Interviewer: The target is a DUF1566 domain-containing protein from Dechloromonas sp. TW-R-39-2: MSNIGIPELSEGERYLGVFSDLSGNLHHTILLSGDNDFAKWSAQMAWAKSIGGDLPTRAELLMAYETLPEAFQKTGYWSNTTHRSESGWAWFQHFGYGTQYYGHKDDELRARAVRRLPIQ

The starting binder is a nanobody: QVKLEESGGGLVQAGGSLRLSCAASGRTSRIYLMGWFRQTPGKERELVAAIGRLDDYTHYADSVKGRFTISRDNAKSTVYLQMNSLKPEDTAVYYCAAKSANEPDKYWGPGTQVTVSS

Predicted structure:
């Protein structure tokens, strides 16, 4: 376990936690600085990539709601997770209510981005 | 800037039926969940039924399952509560509520009285 401690963070970054993928590989997730104004899902996906990151998963947003709610406005924030069966829909986390729900990808919601650092 | 207006309340005998309507106006495009709550004097509002933007999401309180049906007309931004087999314990003020993805608080209607006499 070569990098199990919290990694060095750049200014404005916040540590979110450790998450696993379905193969059991672990990574640190780090919240990047910046909070992008309301936009459609595809625009937020592109914005997050443009700043070197990705939109959070549903699990990462839930952790953000539990541990870093003050880093978000009390509105909906897009995840990178699409609806399982409805292609025009994706999930968001509402930071006022604390709920996750799906919205139409043409709805305009806020976003923050994350980066992920693999743990060997 | 969402306004909710309920209608359809009133007095009905036990065993009867009522249909409540809730019309949403204003910036309704981001409403992702609508529903009905009810309140009796001295008690907290309790969730009765809720419906999502996709037709396959509904929720009912145990006390109303099988008797109440929630539905929506997307073209009219209107949600309905069909209340059948009404009981005196269903007597309450019924409030329409809506959750918007871009707002911190629920929107509430002014409420409509439902009174079920025995």
């Amino acid at each position: 376990m070569s990098n199990i401690g919290i990694p060095e963070l750049s200014e404005g970054e916040r540590y979110l936690g450790v998450f696993s993928d379905l193969s059991g590989n672990l990574h640190h997730t780090i919240l990047l600085s910046g909070d992008n104004d309301f936009a459609k899902w595809s625009a937020q996906m592109a914005w997050a990539k443009s700043i070197g990151g990705d939109l959070p998963t549903r699990a990462e947003l839930l952790m953000a709601y539990e541990t870093l709610p003050e880093a978000f406005q009390k509105t909906g924030y897009w995840s990178n997770t699409t609806h399982r069966s409805e292609s025009g829909w994706a999930w968001f986390q509402h930071f006022g209510y604390g709920t996750q729900y799906y919205g139409h990808k043409d709805d305009e919601l806020r976003a923050r981005a994350v980066r992920r650092l693999p743990i060997q | 800037q969402v306004k909710l207006e309920e209608s359809g309340g009133g007095l009905v005998q036990a065993g009867g039926s009522l249909r409540l309507s809730c019309a949403a106006s204003g910036r309704t495009s981001r409403i992702y969940l609508m529903g009905w709550f009810r309140q009796t004097p001295g008690k907290e509002r309790e969730l009765v039924a809720a419906i999502g933007r996709l037709d396959d999401y509904t929720h009912y309180a145990d006390s109303v399952k099988g008797r109440f049906t929630i539905s929506r007309d997307n073209a009219k931004s209107t949600v309905y509560l069909q209340m059948n087999s009404l009981k005196p314990e269903d007597t309450a003020v019924y409030y329409c509520a809506a959750k918007s993805a871009n707002e911190p608080d629920k929107y509430w209607g002014p409420g409509t009285q439902v009174t079920v006499s025995s």

What does the site look like?

Designer: It is rich in aromatics. Target strands carry W89, F92, H94, Y101 and Y102, while its loops add Y97 and the acidic D107 and E108. All three of the nanobody's binding loops, the CDRs, reach it. Numbering runs sequentially along each chain, not by an antibody scheme. Every structure and binding effect here is computed, not measured.

Interviewer: What happens with the binder mutation N102S?

Designer: N102, in CDR3, rests against target F38. The mutant ranks about level with the start, which remains our baseline, the best design so far. Serine keeps that contact, so the amide seems dispensable.

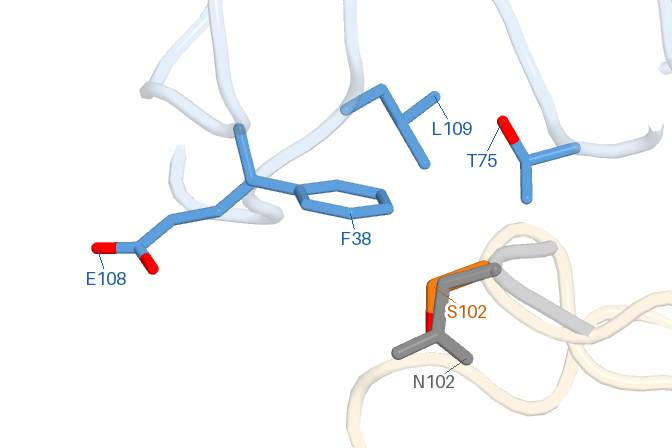
N102S near target F38 and T75, with the old side chain gray, the new one orange and target residues blue. The close-ups each come from a single predicted structure, whose polar contacts are dashed; the text goes by what most predictions agree on, which may be fewer bonds.

Interviewer: And L54Q, in CDR2?

Designer: L54 lies against target W89 and Y102. Glutamine is predicted to weaken binding, so leucine stays. The mutant has no reliable modelled placement, but a polar amide probably suits those rings less well than a hydrocarbon.

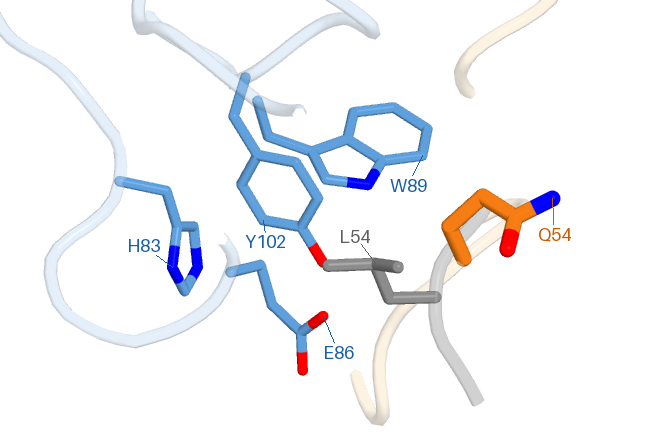
L54Q beside target H83, E86, W89 and Y102.

Interviewer: What about Y32F?

Designer: Y32, in CDR1, sits among target F92, Y97 and Y101 and hydrogen-bonds to target T99. The mutant ranks higher and becomes the baseline. Phenylalanine keeps the aromatic contacts and packs against T99, while binder R53 gains a backbone hydrogen bond with target Y101. Perhaps the hydroxyl's bond does not repay the cost of removing it from water.

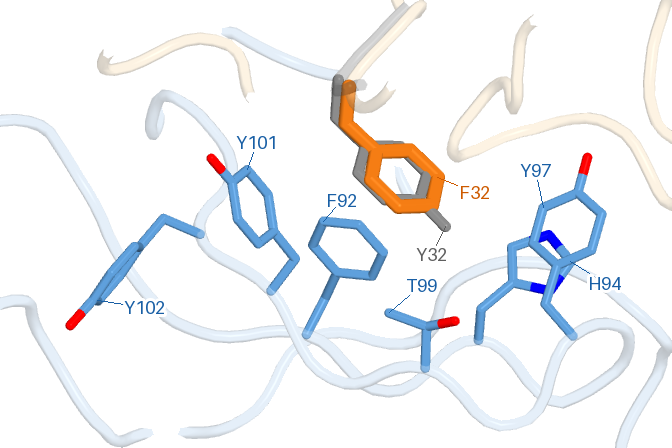
Y32F among target F92, Y97, T99 and Y101.

Interviewer: How do F32Y, G52I and D56S fare together?

Designer: F32 occupies that aromatic cluster. In CDR2, G52 grazes target Y101, and D56 grazes target H83, Y101 and Y102. This is a far poorer predicted binder, and the baseline stands. No dependable pose emerges. Isoleucine may crowd the space glycine leaves, but its effect is not isolated.

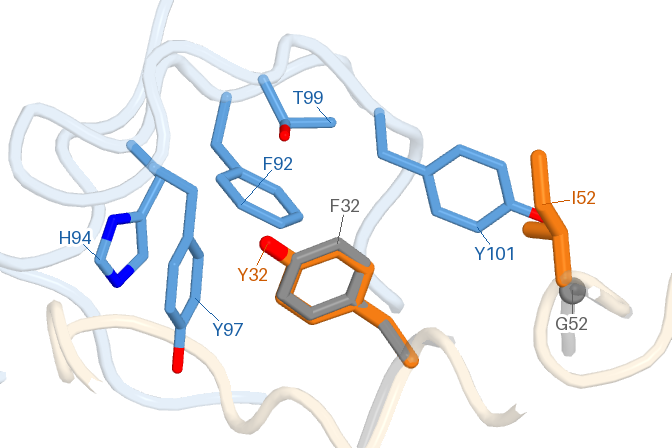
F32Y and G52I, laid onto the earlier design's pose, near target F92, Y97 and Y101.

Interviewer: And S100Q, E103Y and D105I, in CDR3?

Designer: The original residues make backbone hydrogen bonds with target Y97, and E103 also with target H94. The mutant ranks far lower and is dropped. Its placement is uncertain, though new side chains could disturb backbone bonds by reshaping the loop.

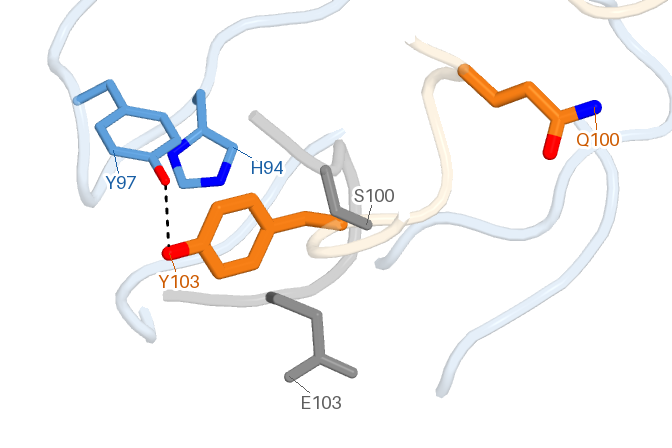
E103Y and S100Q beside target H94 and Y97.

Interviewer: What does N102S do now that the binder has F32?

Designer: Here N102 touches target F38 and has a backbone hydrogen bond with target T75. Predicted binding is again about unchanged, so asparagine stays. Serine keeps only the F38 contact, suggesting the T75 bond adds little.

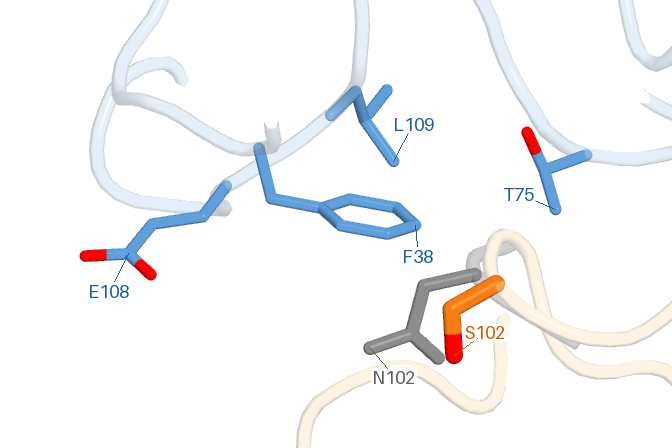
N102S with target F38, T75, E108 and L109.

Interviewer: What about P104F?

Designer: P104, in CDR3, leans on target K74. The mutant ranks about the same and is not kept. The ring also reaches target H94, G96 and Y97. Elsewhere, binder L54 gains target E86, and binder F32 loses target T99. More contact does not guarantee a better prediction.

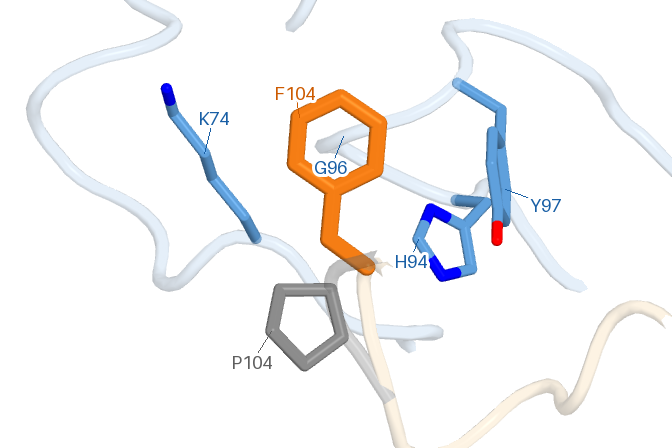
P104F beside target K74, H94, G96 and Y97.

Interviewer: And S29D with K99T and S100D?

Designer: S29, in CDR1, skims target D107. In CDR3, K99 lies against target Y97, and S100 makes a backbone hydrogen bond with it. The ranking is essentially unchanged, as is the baseline. Binder T99 still meets Y97, D29 only skims D107, and D100 loses the bond and just brushes target H94. That bond and the lysine's charge may be expendable, unless effects cancel.

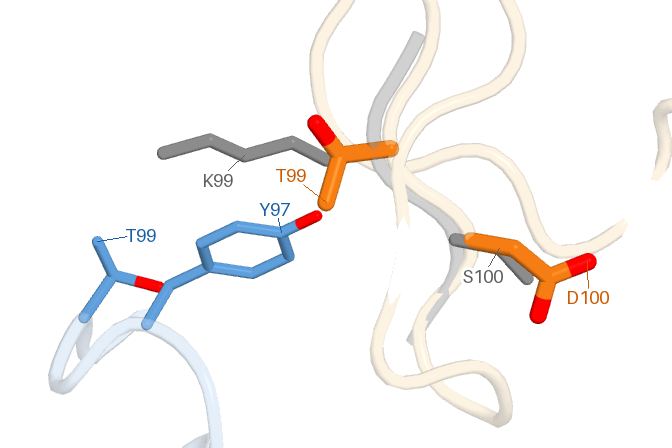
K99T and S100D near target Y97 and T99.

Interviewer: What comes of R53K, A101P and D105N?

Designer: Besides its bond with target Y101, CDR2's R53 rests on target W89 and forms a salt bridge with target D107. In CDR3, A101 touches target F92 and has backbone hydrogen bonds with target T75 and G76, as D105 does with target Y97. The combination is predicted to weaken binding greatly and is discarded. No pose is trustworthy. Proline lacks a backbone NH and could disrupt the G76 pairing, though any of the mutations may contribute.

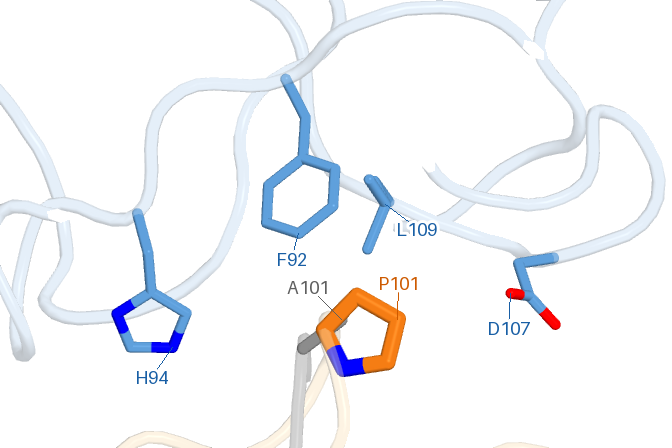
A101P near target F92, H94, D107 and L109.

Interviewer: And R53W, K99M and A101S?

Designer: R53 and A101 hold those same contacts, and K99 meets target Y97. This mutant ranks lower and is set aside. Without a reliable structure, contacts cannot explain why.

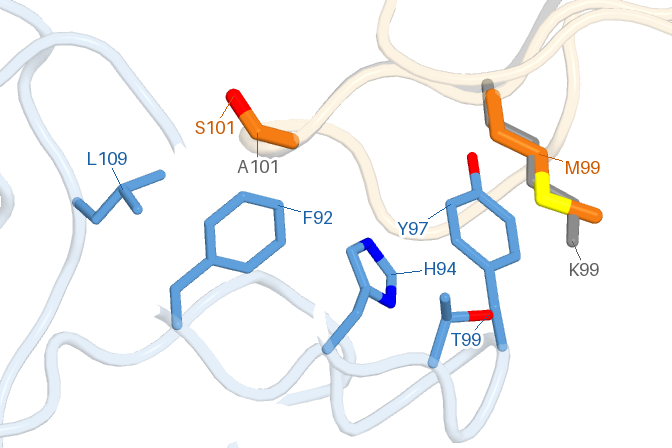
A101S and K99M near target F92, H94, Y97 and L109.

Interviewer: What does R53I do alone?

Designer: It replaces the arginine that reaches target W89, Y101 and D107. The result is a far poorer predicted binder, so arginine stays. The pose is unresolved, but a short, branched, neutral side chain plausibly cannot replace arginine's reach and flat, charged tip.

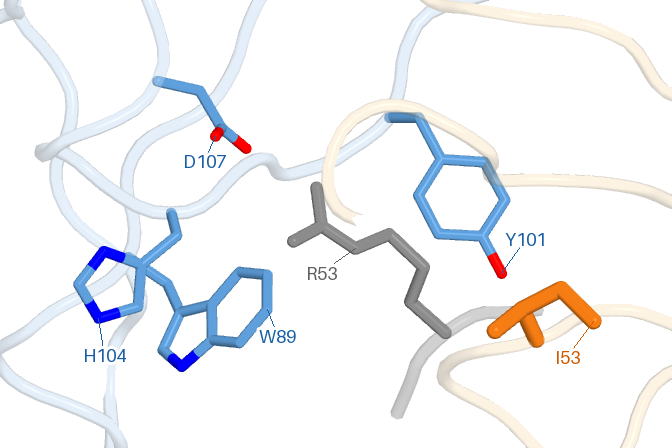
R53I with target W89, Y101, H104 and D107.

Interviewer: And K99R?

Designer: K99 lies along target Y97. Arginine is predicted to weaken binding and is not adopted. It still touches Y97, but binder F32 loses target T99. P104F loses that contact too without ranking lower, so the cause is unclear.

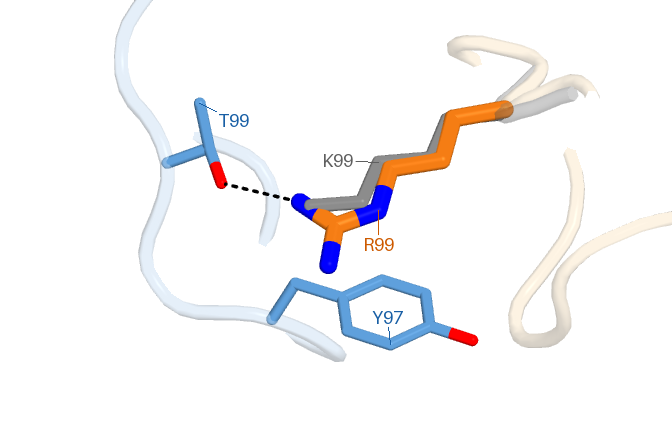
K99R beside target Y97 and T99.

Interviewer: How about E103S, P104W and K106D?

Designer: In CDR3, E103 has backbone bonds with target H94 and Y97, P104 meets target K74, and K106 grazes Y97. The mutant ranks far lower, leaving the baseline in place. It cannot be positioned reliably; the combined changes may distort the loop.

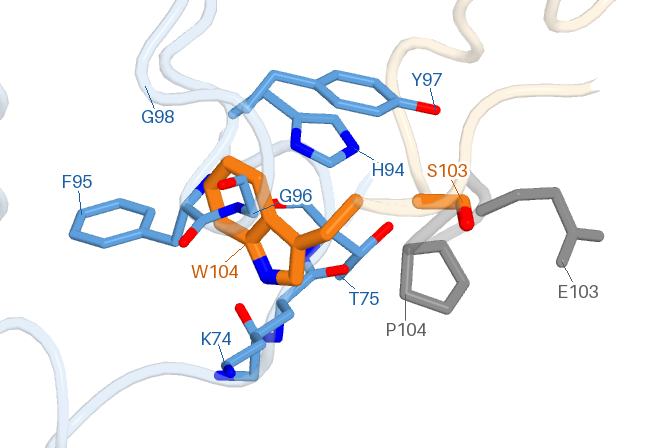
P104W and E103S, laid onto the earlier design's pose, near target K74, H94 and Y97.

Interviewer: What about reversing a charge with D105R?

Designer: D105 has a backbone hydrogen bond with target Y97. This is a comparable predicted binder, so aspartate stays. Arginine preserves the bond, which may be why charge matters little here. Binder L33 gains contact with target Y101, while binder F32 loses target T99 and binder R53 loses its Y101 bond.

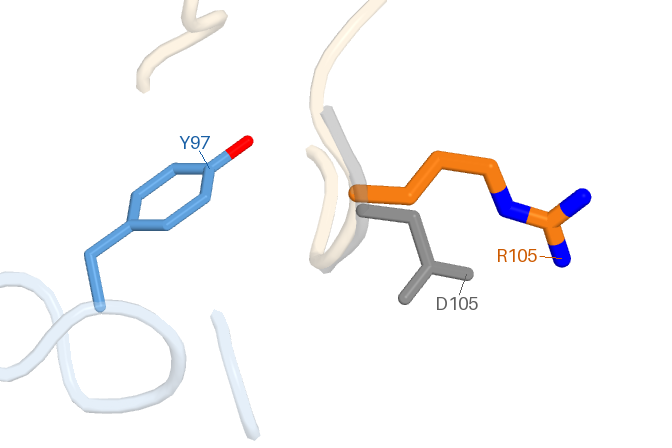
D105R beside target Y97.

Interviewer: And S29R, K99F and K106P?

Designer: S29 hardly reaches target D107, while K99 rests on target Y97 and K106 grazes it. Together they are predicted to strengthen binding, and all three join the baseline. R29 forms a salt bridge with D107 as binder R53 loses its own, and F99 and P106 both press against Y97. Charge pairing and nonpolar packing could both help, but no single mutation can take the credit.

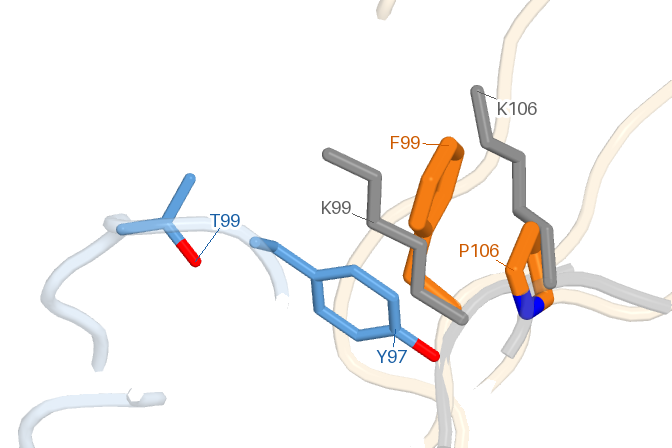
K99F and K106P near target Y97 and T99.

Interviewer: What happens with L54F?

Designer: L54 now touches target H83, W89 and Y102. The mutant ranks far higher and becomes the baseline. Phenylalanine keeps those neighbours, adds target E86 and Y101, and makes a backbone hydrogen bond with Y101. Binder D56 gains hydrogen bonds to target Y101 and Y102, and binder R29 reaches target H104. The broad ring probably fills this aromatic patch better and settles CDR2.

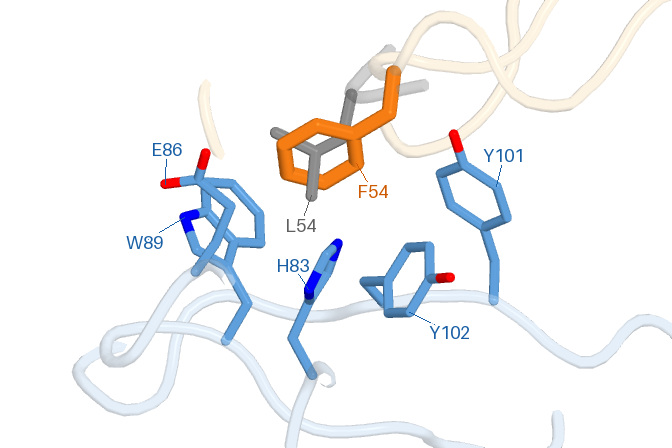
L54F among target H83, E86, W89, Y101 and Y102.

Interviewer: And G52S, F54N and P106G?

Designer: G52 skims target Y101, F54 fills that patch, and P106 lies on target Y97. The mutant is a much poorer predicted binder and is dropped. S52 touches Y101 and G106 makes a backbone bond with Y97, but N54 retains only its Y101 bond and packing against target Y102. Other losses include binder R53's contact with target W89. Losing the ring is a likely cause, consistent with L54Q, though not isolated.

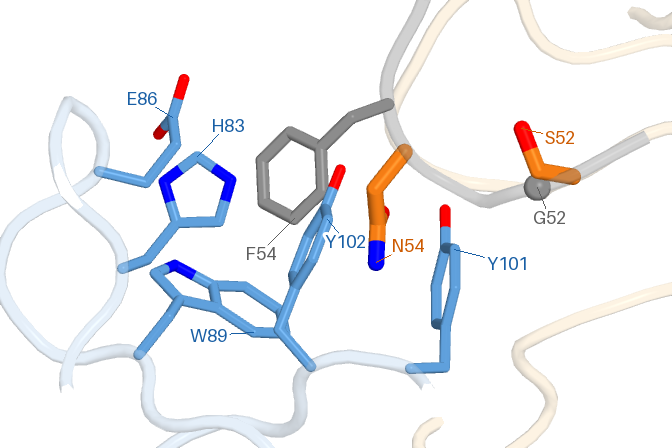
F54N and G52S near target W89, Y101 and Y102.

Interviewer: What about F32Y, R53F and D56L?

Designer: F32 sits in its aromatic cluster, R53 meets target W89 and Y101, and D56 hydrogen-bonds to target Y101 and Y102. The mutant ranks far lower and is not kept. Y32 regains its bond to target T99, but F53 only brushes Y101, L56 makes no lasting contact, and binder F54 loses its backbone bond. CDR2's network appears to loosen, though the blame cannot be divided.

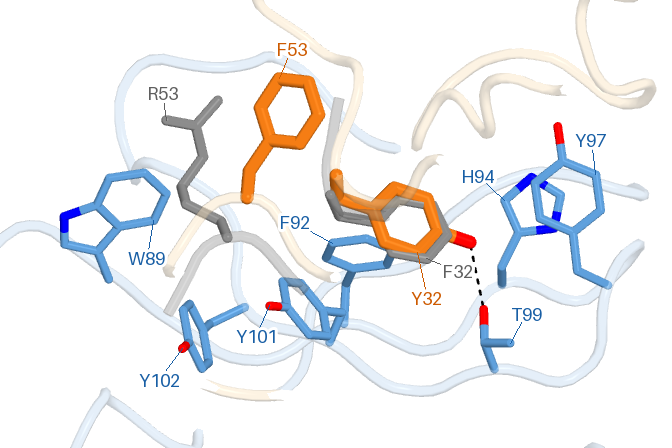
F32Y and R53F near target W89, F92, T99 and Y101.

Interviewer: Which design ranks highest overall?

Designer: The one carrying S29R, Y32F, L54F, K99F and K106P. It has a confidently modelled interface and is a far better predicted binder than the start: QVKLEESGGGLVQAGGSLRLSCAASGRTRRIFLMGWFRQTPGKERELVAAIGRFDDYTHYADSVKGRFTISRDNAKSTVYLQMNSLKPEDTAVYYCAAFSANEPDPYWGPGTQVTVSS

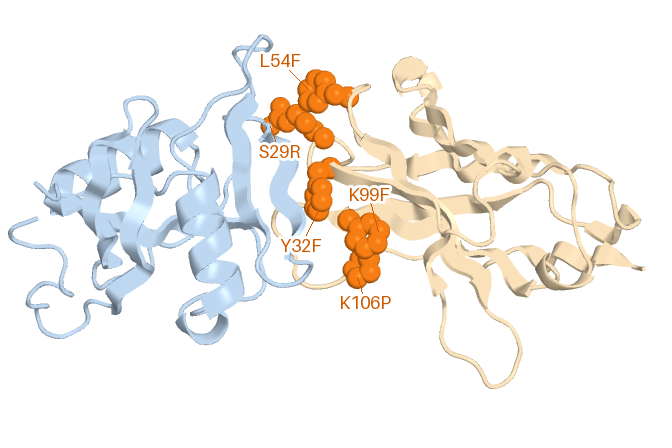
The whole final complex, with the target pale blue, the binder pale orange and side chains that differ from the start as orange spheres.

Interviewer: So what does this target want from a binder?

Designer: The predictions favor nonpolar rings against its aromatics. Single mutations support phenylalanine at binder position 54, against target W89, Y101 and Y102, and at 32, against target F92, Y97 and Y101. They also favor keeping binder R53 beside W89. Binder R29, paired with target D107, and F99 and P106, on Y97, are supported only as a group.

The best model also retains binder D56's hydrogen bonds, a small A101 paired with target G76, and CDR3's backbone bonds with target H94 and Y97. Binder positions 102, 104 and 105 tolerate the single mutations tried. The predictions disfavor polar amides at 54, isoleucine at 53, arginine at 99, and both sets of combined mutations around 103.